# Nanobody design against the J domain of mouse DnaJ homolog subfamily C member 11

Target sequence: DYYSLLNVRREASSEELKAAYRRLCMLYHPDKHRDPELKSQAERLFNLVHQAYEVLSDPQTRAIYDIYG

Starting nanobody, numbered sequentially along the chain: EVQLVESGGGLVQPGGSLRLSCTASGMDASNGRMGWYRQAPGNQRELAATITSRGLPLYADSVKGRFTISRDKNTVYLQMNSLKPEDTAVYYCHLRLRLSIDYVEEYWGQGTQVTVSS

Backbone model:
């Protein structure tokens, strides 16, 4: 669930989604992790967060996701 | 300059198939979302199918199960099966490229006519 991944409610506004994306990208950025295992996990989460925002940041793809999800 | 070049439209009978393709030139579109919008006469342009930069397809309800979208880097394909007269429209290739958290660029093709009629 993309909303859970971004740690926001399903009813989140555009601004709430942007803020969550910004915060999580800073947290999971691969350059912030030196341990190879943690860096690999951060890279996976970074990519998932990016895809979640790619879908939820556009109202049309968000609407489709909310139905079929 | 950035251009989206579509091909594959045409005239087909109900129940038939068509395959659309679109290639982005003048930029690297691999990190963008690509897809197809369509516009029938007198209607607003509506999303038919789109595929994320990481390969997740999304479909409008009206085409789900009949259309299949796929991509290879700068090229997106739409396989349209079991076509109905209601699918008659101009189909526009669309690229949405997020350049930063605050900036999205969108590009559109010139459109290709799909006509489903007996």
């Amino acid at each position: 669930d993309y909303y859970s991944l971004l740690n926001v409610r399903r009813e989140a506004s555009s601004e709430e989604l942007k803020a969550a994306y910004r915060r999580l990208c800073m947290l999971y950025h691969p350059d912030k992790h030196r341990d190879p295992e943690l860096k690999s996990q951060a890279e996976r989460l970074f990519n998932l967060v990016h895809q979640a925002y790619e879908v939820l940041s556009d109202p049309q793809t968000r609407a489709i996701y909310d139905i079929y999800g | 300059e950035v251009q989206l070049v579509e091909s594959g439209g045409g005239l087909v009978q109900p129940g038939g198939s068509l395959r659309l393709s679109c290639t982005a030139s003048g930029m690297d579109a691999s990190n963008g979302r690509m897809g197809w919008y369509r516009q029938a006469p007198g209607n607003q342009r509506e999303l038919a199918a789109t595929i994320t930069s990481r390969g997740l397809p999304l479909y409008a309800d009206s085409v789900k199960g009949r259309f299949t979208i796929s991509r290879d880097k700068n090229t997106v394909y739409l396989q349209m099966n079991s076509l109905k007269p209601e699918d008659t429209a101009v189909y526009y290739c669309h690229l949405r490229l997020r350049l930063s958290i605050d900036y999205v660029e969108e590009y559109w093709g010139q459109g290709t006519q799909v006509t489903v009629s007996s």

All structures and binding changes described here were predicted by computation, and none was measured.

## CDR2 and the target surface from Q51 to I64

Trial 1 made the mutation T52N in the binder's CDR2, where T52 hydrogen-bonded to target Q51 and rested against target E54. Compared with the starting design, T52N was predicted to reduce affinity sharply. The variant could not be placed reliably on the target, so its contacts were unknown. Asparagine is also polar, but it lacks threonine's compact, branched shape, which may have mattered here. The starting sequence remained the working design.

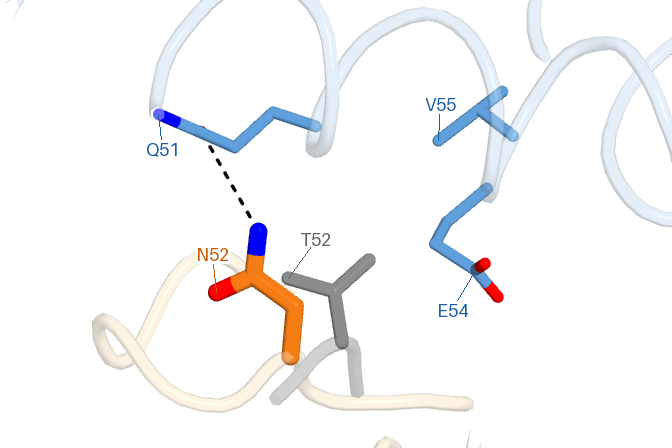
T52N is shown with the old side chain in gray, the new one in orange, and target Q51, E54 and V55 in blue. The close-ups each come from a single predicted structure, whose polar contacts are dashed; a bond that most other predictions lack is treated as absent in the text.

Trial 2 combined S53Q and L58Q in CDR2. Binder S53 hydrogen-bonded to target E54 through both backbone and side chain, while binder L58 lay against target V55, T61 and I64. Under these mutations, the modelled interface became much weaker, and no dependable binding arrangement emerged. Glutamine could have been too long to replace serine or too polar to replace leucine, but the trial did not separate these effects. Neither mutation was kept.

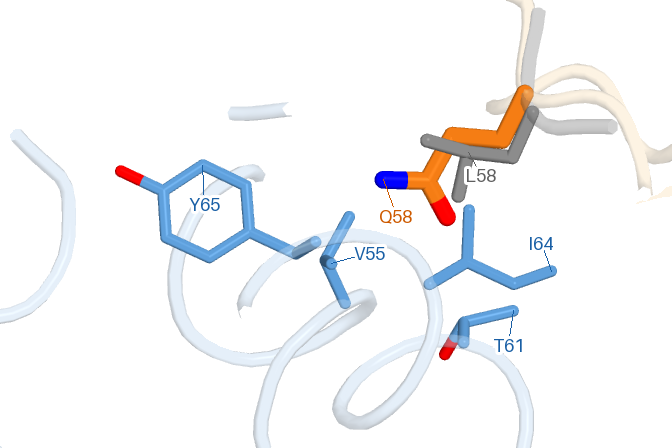
L58Q is shown beside target V55, T61, I64 and Y65.

## CDR3 and the CDR2 edge near target N47

Trial 3 introduced V104I at a CDR3 position that had no persistent contact with the target. Predicted binding was about unchanged relative to the working design. Isoleucine made no lasting contact either, so its extra carbon probably had nothing to reach. Valine stayed.

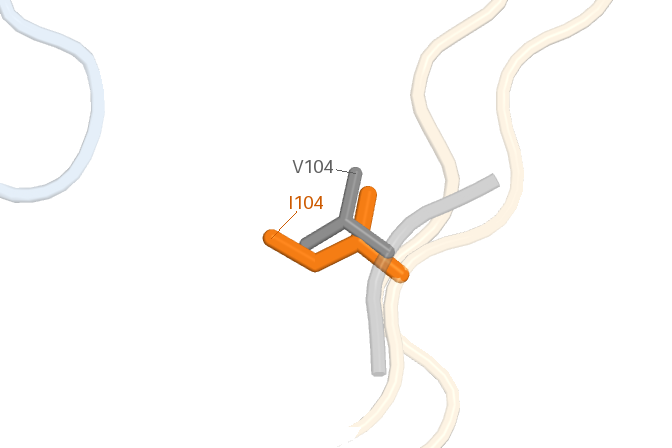
V104I is shown with no target residue close enough to be drawn.

Trial 4 paired R96S with D102Y in CDR3. Binder R96 leaned on target D58, and binder D102 formed a salt bridge with target K18. Calculations indicated that the pair strongly disfavored complex formation, and it was dropped. The variant's position on the target was too uncertain to assign contacts. Each mutation removed a charge beside an opposite charge on the target, so either could have contributed.

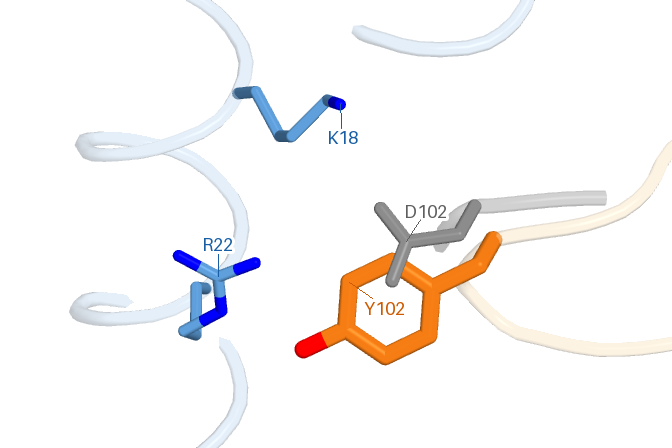
D102Y is shown near target K18 and R22, with the variant laid onto the earlier design's pose.

Trial 5 made R54Q in CDR2 and R98I in CDR3. Binder R54 hydrogen-bonded to target N47 and lay against Q51, while binder R98 lay against target Y53 and hydrogen-bonded to S57. Compared with the working design, the pair was predicted to enhance affinity. Q54 kept the contact with target Q51, I98 fitted against target Y53 and E54, and binder R96 took over the hydrogen bond to target S57. A compact hydrophobic side chain may have suited the aromatic surface of Y53, although neither mutation could be credited alone. Both entered the working design.

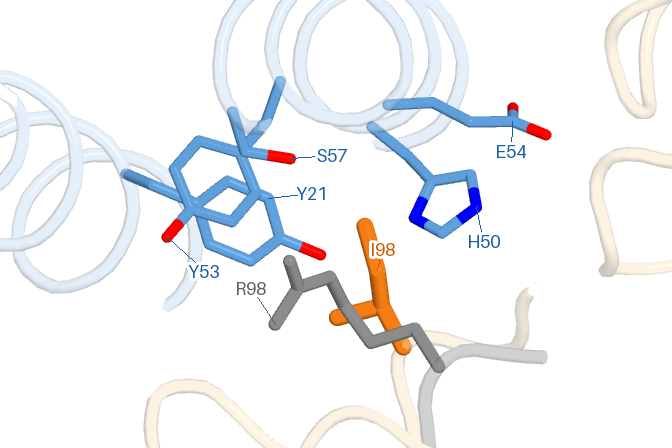
R98I is shown among target Y21, H50, Y53, E54 and S57.

## The center of the site, around target E54, D58 and T61

Trial 6 changed CDR1 with G32P and R33K. Binder G32 only grazed target E54. Binder R33 made a backbone hydrogen bond to target E54, rested against E54 and T61, and formed a salt bridge with D58. Under these mutations, the computed interface became neither appreciably stronger nor weaker. P32 remained marginal, K33 reproduced the arginine's contacts, and binder framework residues Y37 and L47 gained packing against target Q60 and I64, respectively. Lysine probably sufficed because it kept a positive charge on a long side chain. The pair was not carried forward.

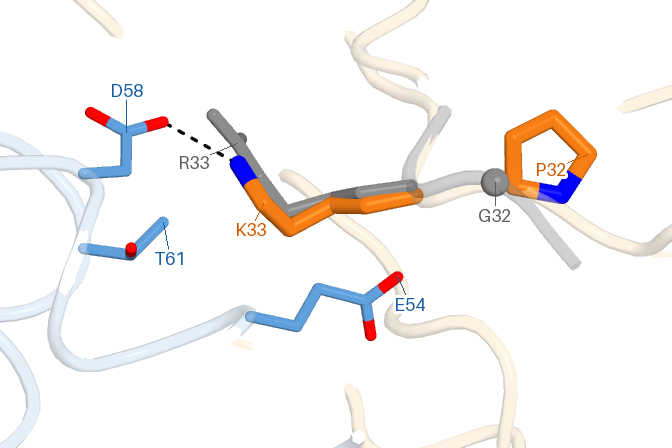
G32P and R33K are shown with target E54, D58 and T61.

Trial 7 made L58T, shortening the binder leucine that covered target V55, T61 and I64. Predicted binding was greatly weakened relative to the working design, and the complex had no well-defined geometry. Threonine is smaller and more polar than leucine, and it probably covered this largely hydrophobic patch poorly. A need for nonpolar packing would also fit trial 2, which included glutamine here. L58 was retained.

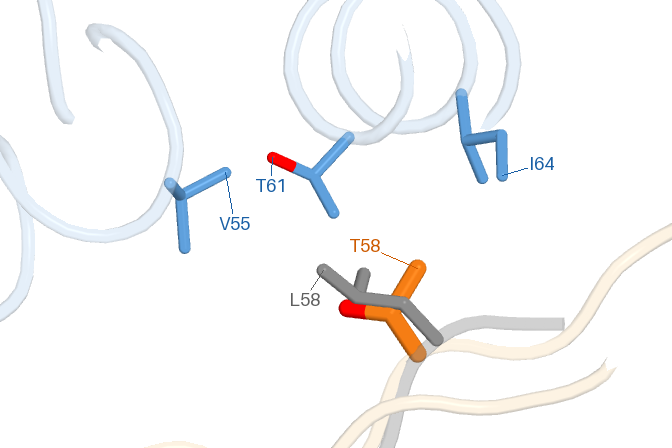
L58T is shown facing target V55, T61 and I64.

Trial 8 tested R96S alone. By then, binder R96 both hydrogen-bonded to target S57 and lay against D58. Calculations indicated that R96S strongly disfavored association. Serine made no sustained target contact, and binder R33 lost its packing against target E54, although binder L47 gained a backbone hydrogen bond to target Q60. Serine was probably too short to span the gap, which suggested that R96S could have been enough to explain trial 4. Arginine stayed.

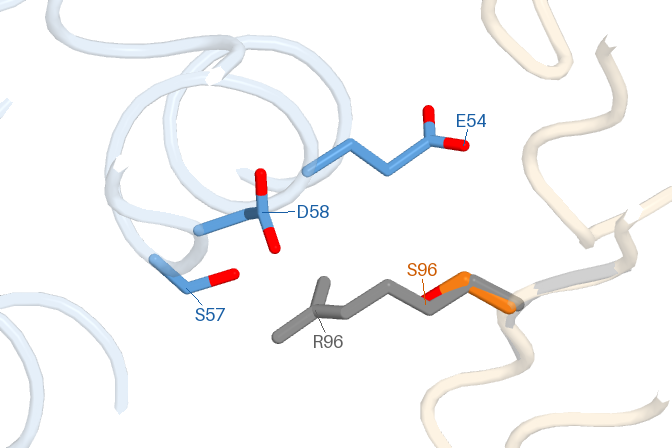
R96S is shown with target E54, S57 and D58.

Trial 9 introduced the aromatic mutations S53Y and I98F. Binder S53 hydrogen-bonded to target E54, and binder I98 sat against target Y53 and E54. Compared with the working design, the pair was predicted to reduce affinity severely, and no trustworthy bound structure resulted. Either ring might have crowded the area around E54, and tyrosine would have held its hydroxyl far beyond the serine's. The cause could not be assigned to one position, and both mutations were discarded.

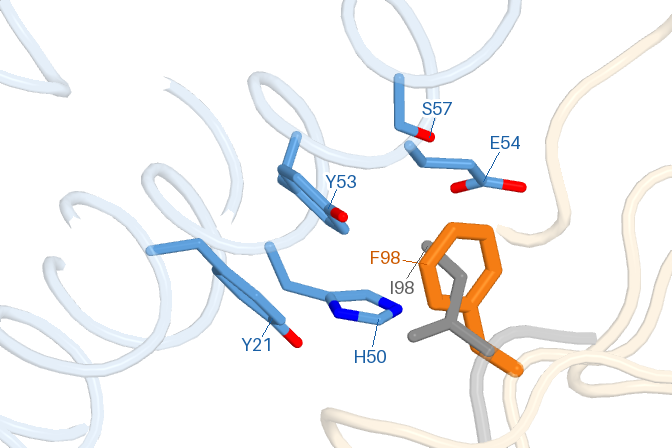
I98F is shown among target Y21, H50, Y53, E54 and S57.

Trial 10 made R96P, again replacing the binder arginine that reached target S57 and D58. Under R96P, the modelled interface became far weaker, with no reliable placement of the nanobody. Proline has neither arginine's reach nor its hydrogen-bond donors, and its ring may also have distorted the base of CDR3. The working design kept R96.

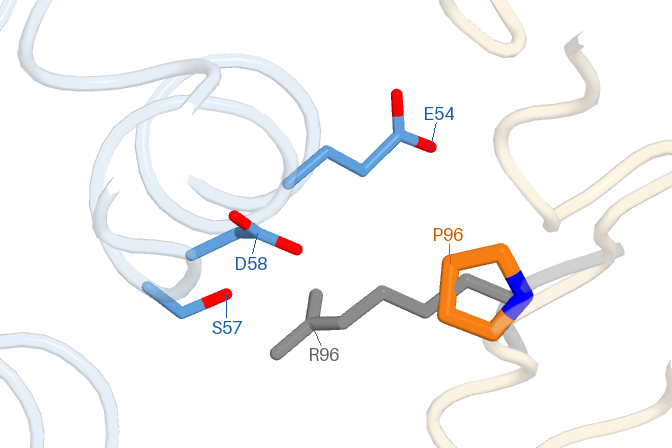
R96P is shown beside target E54, S57 and D58.

## CDR3, from target K18 and R22 across to S57

Trial 11 made I101P farther along CDR3, where binder I101 touched K18, Y21 and R22 on a target helix. Predicted binding improved relative to the working design. P101 stayed against target Y21 and R22 but no longer touched K18, so the contacts alone did not explain the gain. Proline may have stiffened the loop in a shape suited to binding. I101P was carried forward.

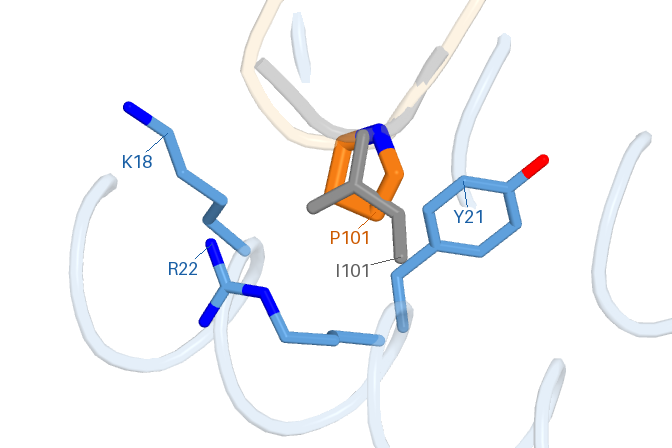
I101P is shown with target K18, Y21 and R22.

Trial 12 tried R96Q, putting a neutral polar side chain where the binder's arginine met target S57 and D58. Calculations indicated that R96Q disfavored complex formation. Glutamine only brushed target E54 and D58, while binder L47 gained a backbone hydrogen bond to target Q60. Taken with serine and proline, this suggested that the position needed arginine's length, its positive charge near acidic residues, or both. The mutation was not kept.

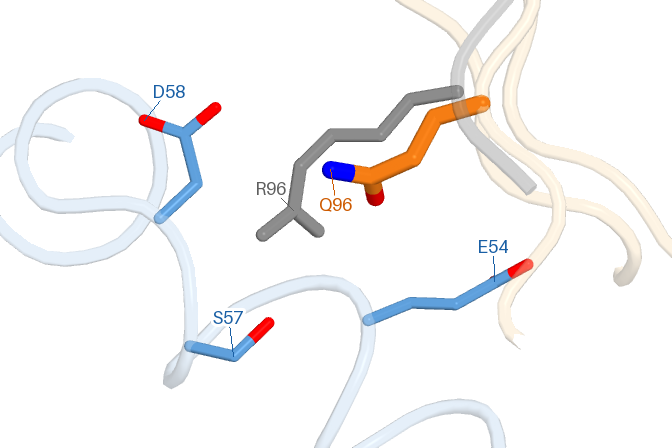
R96Q is shown near target E54, S57 and D58.

Trial 13 combined L56I in CDR2 with D102N in CDR3. Binder L56 rested on target Y2, and binder D102 now formed salt bridges with target K18 and R22. Compared with the working design, the pair was predicted to roughly preserve affinity. I56 made only glancing contact with target Y2 and Q51, N102 scarcely reached target K18, and binder T52 lost its packing against target Q51. The salt bridges may have contributed little, as is common for exposed ones, or L56I may have offset their loss. Neither mutation was adopted.

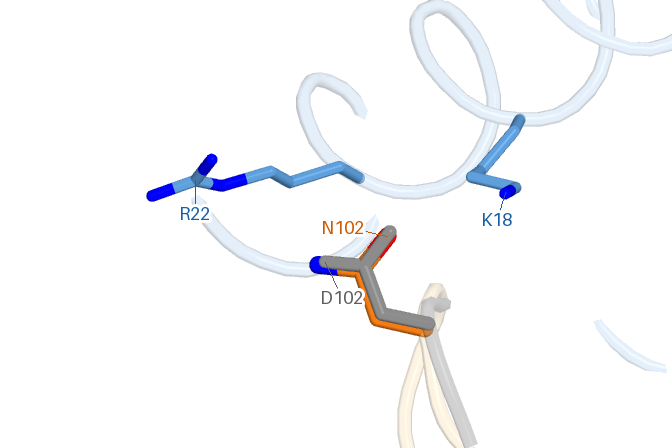
D102N is shown beside target K18 and R22.

Trial 14 made I98H where the binder's isoleucine lay against target Y53 and E54. Predicted binding was weakened relative to the working design. Histidine kept that packing and hydrogen-bonded to target S57, but binder R96 lost its own bond to S57. This resembled the starting arrangement with R98 and suggested that a polar residue here competed with R96 for the same partner. I98 stayed.

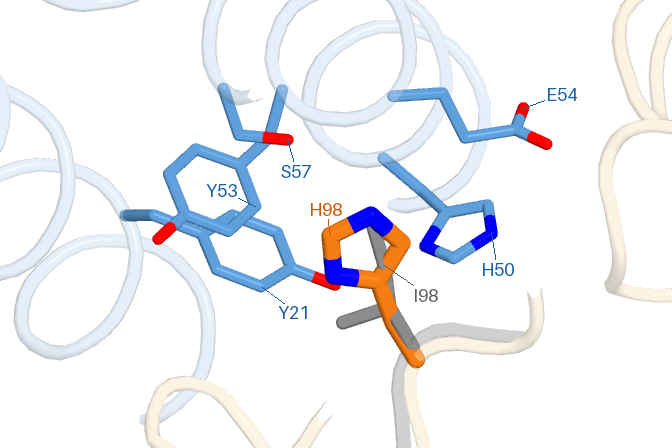
I98H is shown among target Y21, H50, Y53, E54 and S57.

## CDR2 beside target E54 and Y2

Trial 15 made S53I, replacing the binder serine whose backbone and hydroxyl both bonded to target E54. Calculations indicated that S53I disfavored binding. Isoleucine lost those bonds and only skimmed target H50. Binder T52 also lost its hydrogen bond and packing with target Q51, and binder R33 lost its backbone bond to target E54. E54 instead gained a salt bridge with R33 and a hydrogen bond from binder R96 to its backbone, which apparently did not compensate. The small serine probably helped seat the neighboring residues against the helix, consistent with the losses in the trials containing S53Q and S53Y. Serine was retained.

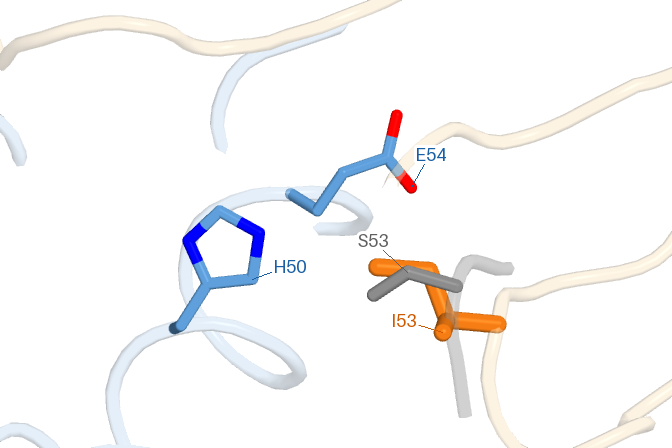
S53I is shown with target H50 and E54.

Trial 16 made L56A, trimming the binder leucine that rested on target Y2. Compared with the working design, L56A was predicted to enhance affinity. Alanine only lightly touched target Y2 and Q51, while binder Y37 gained a hydrogen bond to target Q60. Removing bulk may have let the nanobody settle better elsewhere, which the similarly sized isoleucine in trial 13 would not have allowed in place of leucine. The local contacts did not establish a cause. L56A was kept.

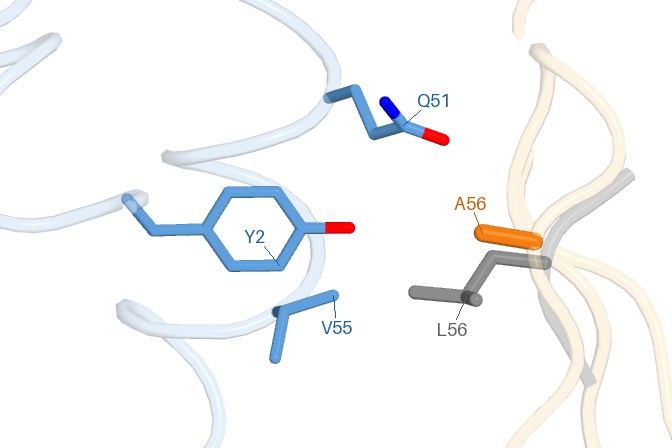
L56A is shown near target Y2, Q51 and V55.

## The whole interface

The best design carried R54Q, L56A, R98I and I101P. It was predicted to bind far better than the starting nanobody, and its interface was modelled with confidence.

Final sequence: EVQLVESGGGLVQPGGSLRLSCTASGMDASNGRMGWYRQAPGNQRELAATITSQGAPLYADSVKGRFTISRDKNTVYLQMNSLKPEDTAVYYCHLRLILSPDYVEEYWGQGTQVTVSS

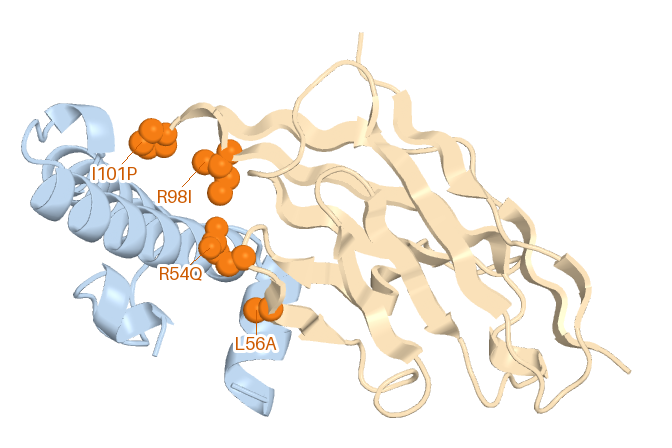
The final complex is shown with the target in pale blue, the binder in pale orange, and the side chains that differ from the start as orange spheres.

The predictions favored a binder anchored on the target surface from Q51 to I64. In CDR2, that meant threonine at 52 against target Q51, a small hydrogen-bonding serine at 53 against target E54, and hydrophobic leucine at 58 over target V55, T61 and I64. In CDR3, it meant a long, positively charged arginine at 96 reaching target S57 and D58. Either arginine or lysine at binder position 33 paired with target D58, although no uncharged residue was tried there. The framework contacts, from binder Y37 to target Q60 and from binder D61 and K64 to target Y68, were never tested by mutation.

Around that core, the predictions favored nonpolar isoleucine at 98, which finally lay against target Y21, H50, Y53 and E54, along with proline at 101 against target Y21 and R22 and a small alanine at 56. Binder Q54 was supported only together with I98, and the salt bridges of binder D102 were not shown to be essential. The changes to avoid, on these predictions, were asparagine at 52, bulk at 53, polar residues at 58, shorter uncharged residues at 96, and side chains at 98 that drew target S57 away from binder R96.